Exploring minibinder mutations against a VOC family protein

The target is a VOC family protein from Enterobacterales, possibly a single domain of it, and the binder is a helical miniprotein of 82 residues.

Target sequence: MPGIIHHVSITCTDIAASQSFYQLLGFIPSKIYEDNQCIIVLLKGKNSCVELFNFKLVAIGKFEAKKLESIGLTHIGIKTDDLAITNGILTNAGYQCNEYQEARMGGFRYFFTSDPDGNLVEIIEEK

Starting binder: NEESDEEFEKRYLRIFALDLLENFLPFLKKQGFTDEEVEKFEKAFLKNIDKFKSIQDAERFMVRFLRKYARKEKRRNKKKKK

Co-folded model of the target and the binder:
Amino acid sequence: MPGIIHHVSITCTDIAASQSFYQLLGFIPSKIYEDNQCIIVLLKGKNSCVELFNFKLVAIGKFEAKKLESIGLTHIGIKTDDLAITNGILTNAGYQCNEYQEARMGGFRYFFTSDPDGNLVEIIEEK
Amino acid sequence: NEESDEEFEKRYLRIFALDLLENFLPFLKKQGFTDEEVEKFEKAFLKNIDKFKSIQDAERFMVRFLRKYARKEKRRNKKKKK
């Protein structure tokens, strides 16, 4: 069994804003596609990708902020080698970051932030 | 238009590494690094930027600097506690 996640796909209101956020987390553009209906940007990280979509002529539905207790996909976990560096880079760029927490299961520290569309992103440093 | 994913990434890698650096230098100042220390790091990063093969190399360069500094601060603190 493969056991590897190739990518997570995100539909964005502003693909440039989402690209700027995920680039600071090490997901940089590897392919870009555009036609009259959509823009697709594949952002490649170390072992996985974030795939961004924007649909040009489709009315975008109301986004509701995710909660951890909400049913469905709740957040993306992104590993960092140093929480303080990642937090500092994100906060300097103007992104809000929550306080550091210890994992309930042990073995790592983390904080939450949100991407430009309000998707929850967990930044994880394993011990 | 048949540019590989790797060729595309490589062509723009310098731009992305500079973006990371732009956000890292103010973070160093907030951590209490002197202007001289920040400038020394900036020069070292820029001297090596064209050697990076991935954005992770830029991040590793930053991590190594902070770890080196943390060891240096432990030695200073021990001397102050005589």

The site spans two target helices, one bearing Gln23 and Leu24 and the other running from Ala84 to Ala93, along with a strand from Ile28 to Ile32 and nearby loops. The binder meets it with its first and third helices.

All structures and binding outcomes here come from computation, and none has been measured. Each mutant alters the binder and is compared with the working design, the best one so far.

1. Q: Is Leu66Tyr an improvement or a regression relative to the starting binder? A: A predicted improvement, and it becomes the working design. Leucine in the third helix touches only target Ile85, while tyrosine also reaches target Asp82, which gains a salt bridge to binder Arg67. A longer side chain with a polar tip may suit this border between greasy and charged surface.

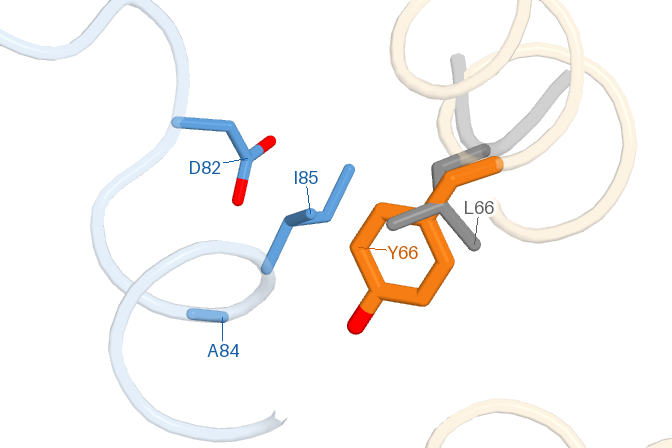
Leu66Tyr beside target Asp82, Ala84 and Ile85, with the old side chain in gray, the new one in orange and the target's residues in blue. Here and below, any dashes link polar atoms that lie close in one sampled model; the text follows the consensus of the predictions, so the two can differ.

2. Q: True or false: Lys81Pro would cost the binder some binding. A: False; predicted binding is retained, and the working design stays as it is. Neither residue makes lasting contact with the target. Proline disrupts helices, but this close to the binder's end that probably matters little.

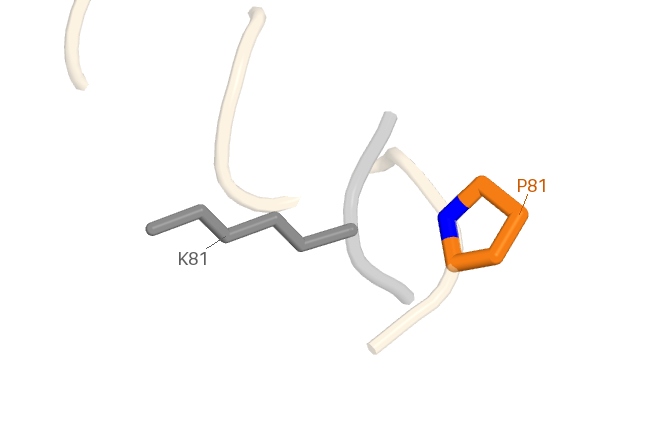
Lys81Pro, with no target residue near enough to draw.

3. Q: Could Phe8Leu, Phe16Lys and Arg67His together weaken the interaction? A: Yes, the prediction is far weaker. In the first helix, Leu8 trades target Pro29 for Lys31, and Lys16 also leaves Pro29 while hydrogen bonding to target Gln23. His67 replaces arginine's salt bridge to target Asp82 with a hydrogen bond and loses the backbone of target Asp81. The weakened charge pairing may contribute, though no mutation is isolated.

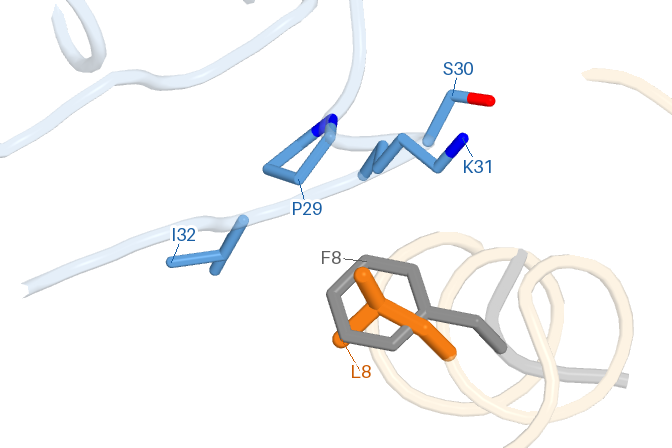
Phe8Leu beside target Pro29, Ser30, Lys31 and Ile32.

4. Q: Do Leu13Asn, Phe24Met and Pro26Ile weaken or strengthen binding? A: They weaken it sharply in the model. These first-helix positions still meet target Ile28, Ile85 and Asn92, respectively. Nearby, however, binder Leu20 loses target Leu24 and binder Asn23 loses target Ala93. The helix may sit less snugly, but the contacts hardly explain so large a drop.

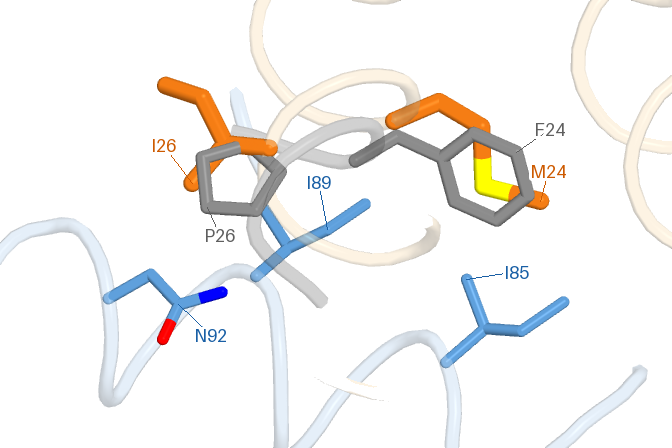
Phe24Met and Pro26Ile near target Ile85, Ile89 and Asn92.

5. Q: Is the combination of Glu9Gln, Asn23Arg and Arg67Glu affinity-enhancing, affinity-reducing or affinity-neutral? A: Affinity-reducing, as predicted. Gln9 gives up the salt bridge to target Lys44, and Glu67 puts a negative charge beside target Asp82, where arginine was attracted. Arg23 still rests on target Ile89 and Ala93. The two spoiled charge pairs are plausible causes.

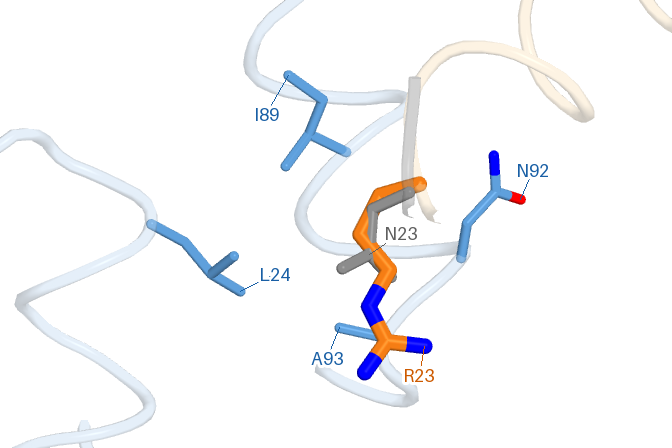
Asn23Arg among target Leu24, Ile89, Asn92 and Ala93.

6. Q: Do Asn23His, Glu59Tyr and Arg60Gln make for an improvement or a regression? A: A modelled improvement, and all three are carried forward. Glu59 only grazes the target, whereas Tyr59 lies against target Ile85 and hydrogen bonds to Thr80, Thr86 and the Asp82 backbone. Gln60 bonds to target Asp81, where arginine had no lasting partner, and His23 keeps much the same neighbours as asparagine. The third helix's added contacts may explain the gain, but the credit is shared.

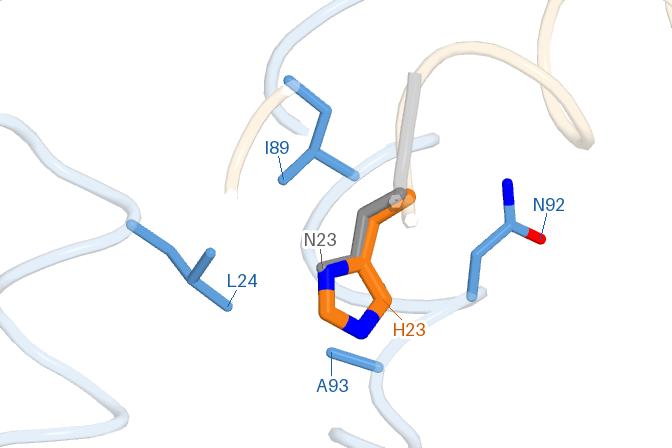
Asn23His among target Leu24, Ile89, Asn92 and Ala93.

7. Q: True or false: Phe8Tyr, Pro26Glu and Gln56Lys would cost some binding. A: True, and the predicted loss is large. Tyr8 drops phenylalanine's contacts with target Pro29, Ser30 and Ile32, while Glu26 settles against target Asn92. Lys56 gains a salt bridge to target Asp81 but sits near the like charge of target Lys46. Lost strand packing and repulsion could both be involved.

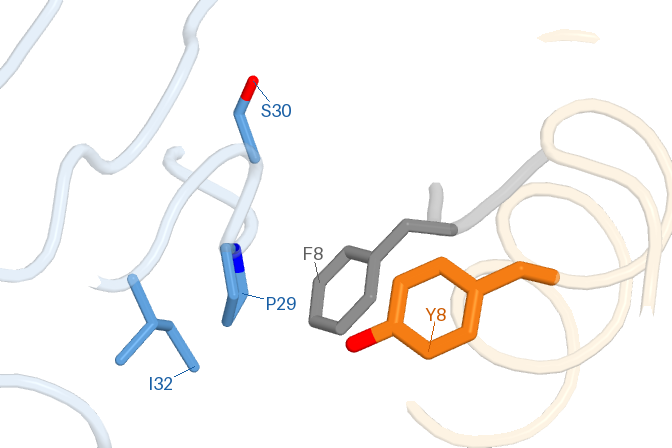
Phe8Tyr beside target Pro29, Ser30 and Ile32.

8. Q: Could Phe8Ala, Pro26Asn and Met62Tyr weaken the interaction? A: Yes, severely in the prediction. The model cannot place this mutant with confidence, so its contacts are unknown. Alanine removes the ring that covers target Pro29, Ser30 and Ile32, while the other mutations alter residues that only brush target Asn92 and Ile85. Which matters most is unclear.

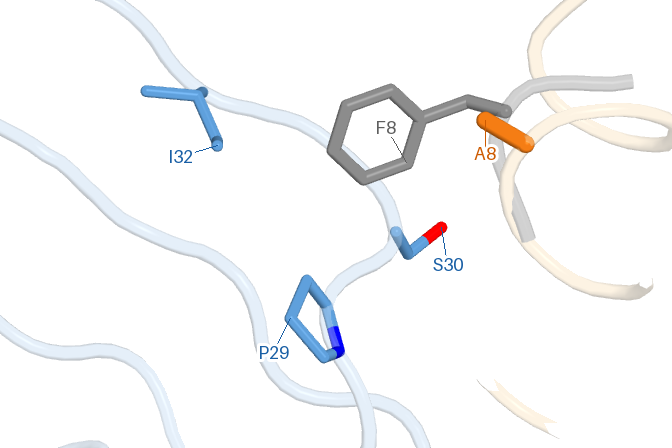
Phe8Ala beside target Pro29, Ser30 and Ile32.

9. Q: Does Phe27Tyr weaken or strengthen binding? A: It greatly weakens predicted binding. Both rings lie on target Ala84, Ile85 and Gly88, so the contacts do not explain the loss. Glycine's lack of a side chain lets a ring sit close to the target helix, and there may be no room or partner for an added hydroxyl.

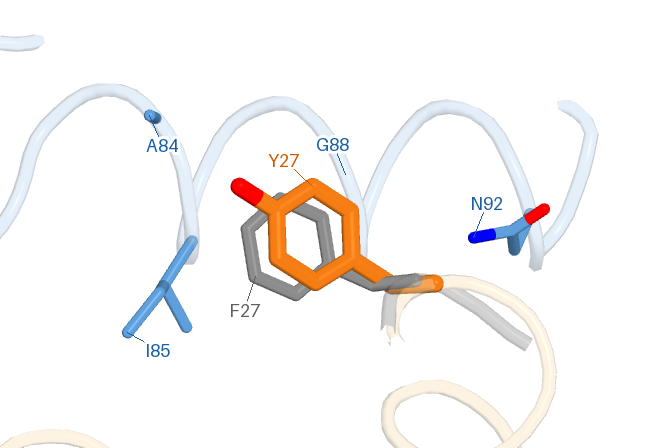
Phe27Tyr against target Ala84, Ile85, Gly88 and Asn92.

10. Q: How should Asp5Gln, Phe16Gly and His23Asp be classed for affinity? A: As affinity-enhancing in the model, and this mutant becomes the working design. Gln5 trades a salt bridge with target Lys31 for a hydrogen bond to the target's Ser30 backbone. Gly16 gives up most of the packing on target Gln23, Ile28 and Pro29, and Asp23 keeps histidine's contacts. Binder Tyr12 now meets target Pro29 and binder Glu9 bonds to target Ser30, so the helix may be settling differently along the strand.

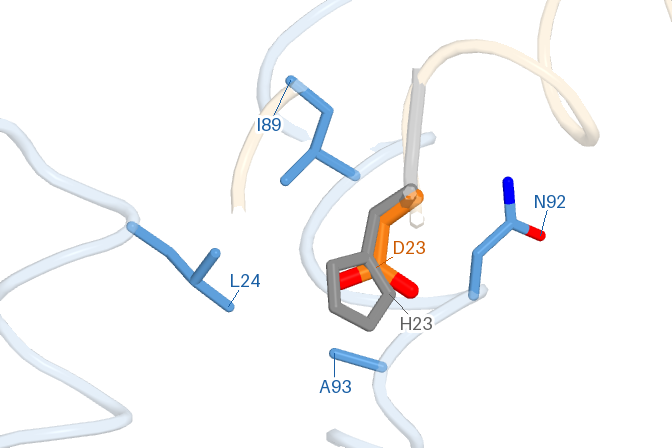
His23Asp among target Leu24, Ile89, Asn92 and Ala93.

11. Q: Is Phe27Thr an improvement or a regression? A: A predicted regression. Threonine hydrogen bonds to target Asn92 but abandons the Ala84, Ile85 and Gly88 patch. A small polar side chain apparently cannot replace the ring's broad nonpolar contact.

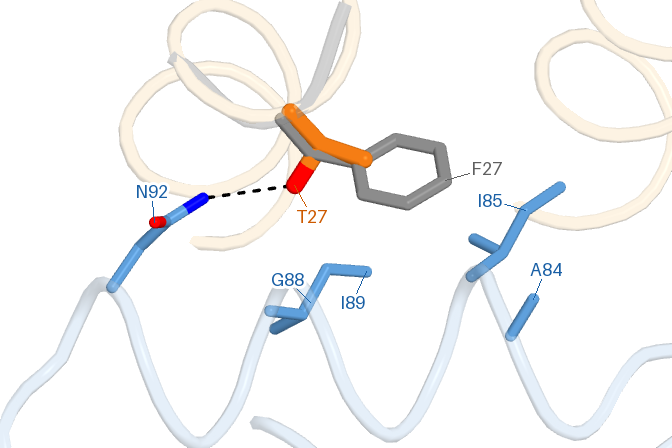
Phe27Thr near target Ala84, Ile85, Gly88, Ile89 and Asn92.

12. Q: True or false: Leu13Gly, Leu20Val and Phe24Lys would cost some binding. A: True; computed binding falls steeply, and no reliable bound arrangement emerges. In the working design, Leu20 and Phe24 cover target Leu24, Ile85 and Ile89, while Leu13 just grazes target Ile28. Shortening one hydrophobic side chain and charging another probably spoils this greasy centre, and glycine may loosen the helix.

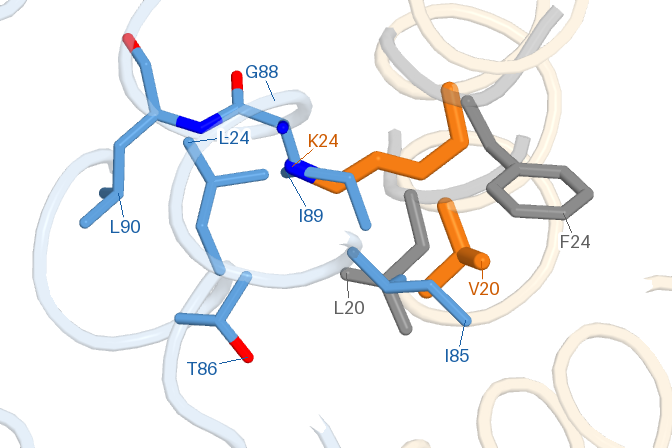
Phe24Lys and Leu20Val, laid onto the earlier design's pose, near target Leu24, Ile85, Thr86 and Ile89.

13. Q: Could Phe27Tyr weaken the interaction in the current working design? A: Yes, it is predicted to weaken it again, though less drastically. Tyrosine keeps phenylalanine's contacts with target Ala84, Ile85 and Gly88, and binder Val63 picks up target Asp82 as it did before. The repeated loss suggests that the hydroxyl itself is unwelcome.

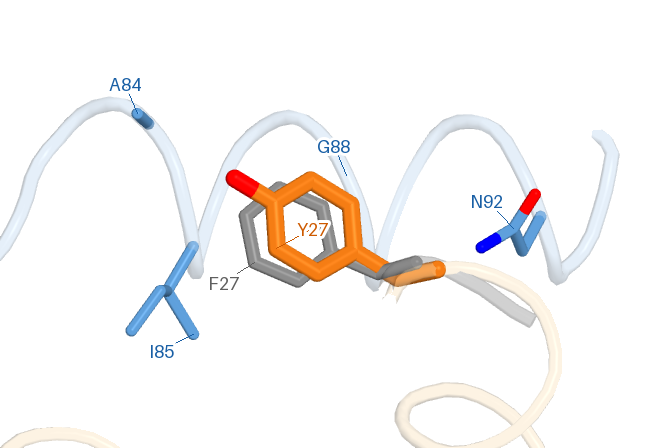
Phe27Tyr against target Ala84, Ile85, Gly88 and Asn92.

14. Q: Do Tyr12Trp, Leu20Glu and Tyr66Lys weaken or strengthen binding? A: They weaken it in the model. Trp12 adds target Gln23 to its Pro29 contact. Glu20 loses target Ile89 and brings a charge against target Leu24, while Lys66 forms a salt bridge to target Asp82 as binder Arg67 loses its own. An acid on the hydrophobic patch is a likely burden, though it is not tested alone.

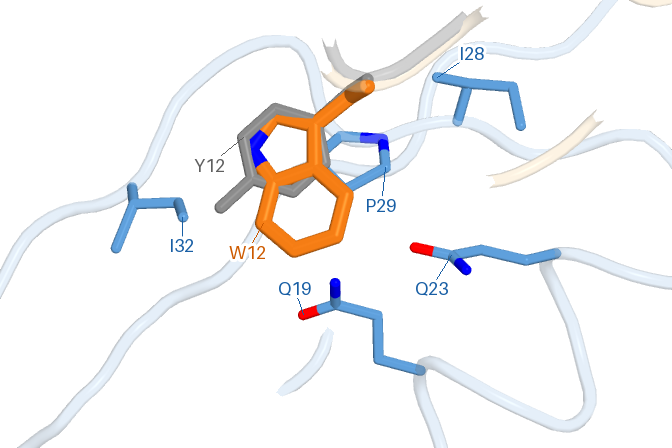
Tyr12Trp near target Gln19, Gln23, Ile28, Pro29 and Ile32.

15. Q: Are Phe8Leu, Asp23His and Ile55Leu together affinity-enhancing, affinity-reducing or affinity-neutral? A: Affinity-enhancing by prediction, and all three join the working design. Leu8 keeps target Ser30 and Ile32 but not Pro29, His23 adds a hydrogen bond to the target's Asn92 backbone, and Leu55 covers target Gly26 and Ile28 as isoleucine did. Binder Tyr59 switches from target Thr80 and Asp82 to the target's Leu24 backbone. No single cause stands out, but Phe8Leu, also present in mutant 3, is evidently tolerable here.

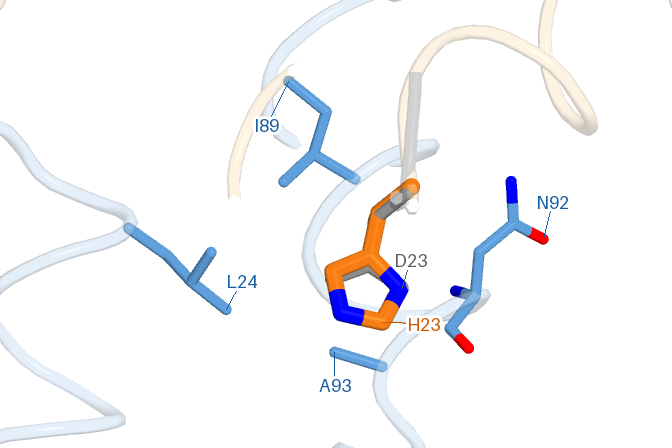
Asp23His among target Leu24, Ile89, Asn92 and Ala93.

16. Q: Is Tyr66Arg an improvement or a regression? A: Neither; it is predicted to perform on par and is not kept. Arginine's long stem maintains contact with target Ile85, and its tip pairs with target Asp82. Binder Arg67 loses that same salt bridge, so the interaction seems merely to move next door.

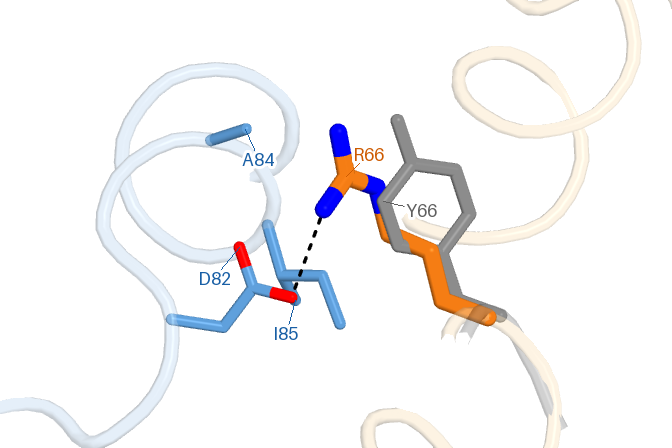
Tyr66Arg beside target Asp82, Ala84 and Ile85.

17. Q: True or false: Leu8Met, Phe27Ala and Tyr66Trp would cost some binding. A: True, predicted binding drops. Met8 matches leucine's contacts, and Trp66 adds target Ala84 to Ile85. Ala27 touches only target Gly88, losing Ala84 and Ile85. Given the single mutants at position 27, the missing ring is the leading suspect.

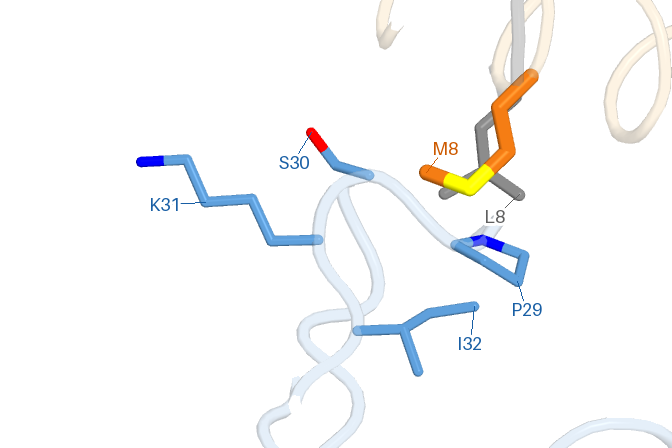
Leu8Met beside target Pro29, Ser30, Lys31 and Ile32.

18. Q: Could Leu8Thr weaken the interaction? A: Unlikely; modelled binding stays similar, and the working design keeps leucine. Threonine only skims target Pro29, Ser30 and Ile32, so close packing from position 8 appears dispensable at this stage.

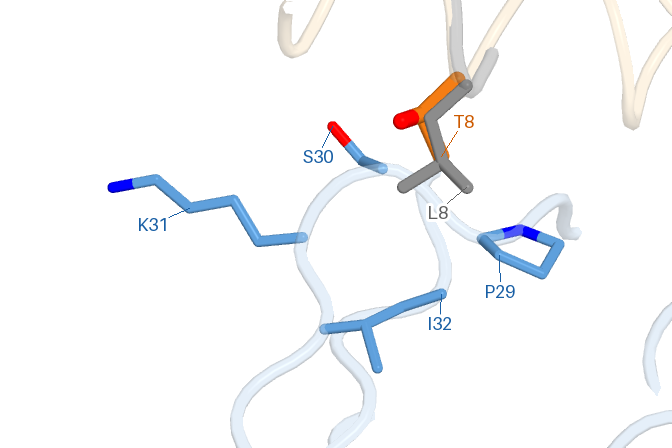
Leu8Thr beside target Pro29, Ser30, Lys31 and Ile32.

19. Q: Do Tyr12Glu, Asp19Thr and Tyr59Phe weaken or strengthen binding? A: Neither; the prediction holds steady, and they are not adopted. Glu12 still meets target Pro29, while Thr19 loosens the contact with target Leu24. Phe59 loses the hydrogen bonds to target Thr86 and the Leu24 backbone but lies against target Asp81, Asp82 and Ile85. The ring may matter more than its hydroxyl, although the mutations could offset one another.

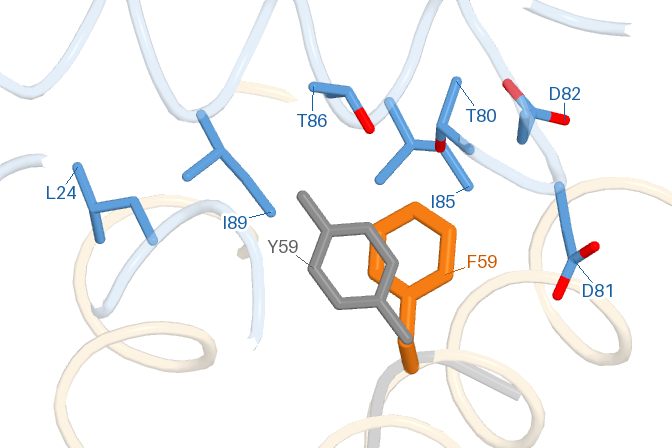
Tyr59Phe near target Leu24, Asp81, Asp82, Ile85, Thr86 and Ile89.

The best design overall is mutant 15, which carries Asp5Gln, Phe8Leu, Phe16Gly, Asn23His, Ile55Leu, Glu59Tyr, Arg60Gln and Leu66Tyr. Its predicted binding is far better than the starting binder's, and its interface is modelled with confidence.

Final binder: NEESQEELEKRYLRIGALDLLEHFLPFLKKQGFTDEEVEKFEKAFLKNIDKFKSLQDAYQFMVRFYRKYARKEKRRNKKKKK

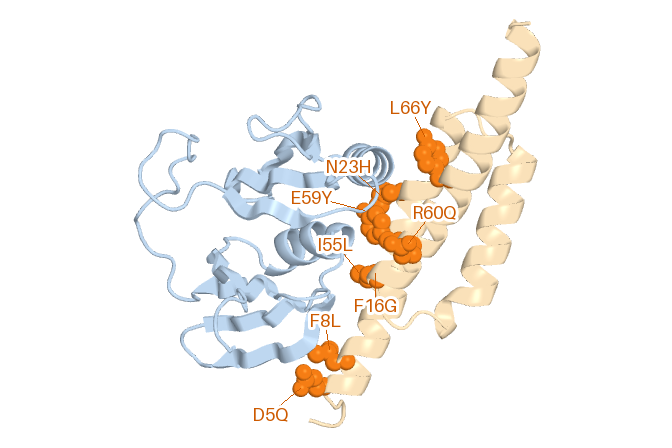
The whole final complex, with the target in pale blue, the binder in pale orange and the side chains that differ from the start as orange spheres.

So what does this target want? The predictions favor hydrophobic cover for its Leu24, Ala84, Ile85, Gly88 and Ile89. The clearest preference is phenylalanine at binder position 27, where both tyrosine and threonine fare worse on their own. Binder Leu20 and Phe24 complete that surface, though the evidence for them comes from combined mutations.

In the binder's third helix, the predictions favor an aromatic ring at 59 and a long side chain with a polar tip, tyrosine or arginine, at 66. Gln60 and Arg67 suit the target's acidic Asp81 and Asp82, and Leu55 covers target Gly26 and Ile28. In the first helix, His23 fits against target Ile89, Asn92 and Ala93. The strand end looks more forgiving, with leucine or threonine acceptable at binder position 8 and no ring needed at 16.

The predictions argue against shrinking binder Phe27 or giving it a hydroxyl. More tentatively, they disfavor charges at binder positions 20 and 24, an acid facing target Asp82, a lysine beside target Lys46 and replacing binder Pro26, each of which appears only in combinations predicted to bind worse.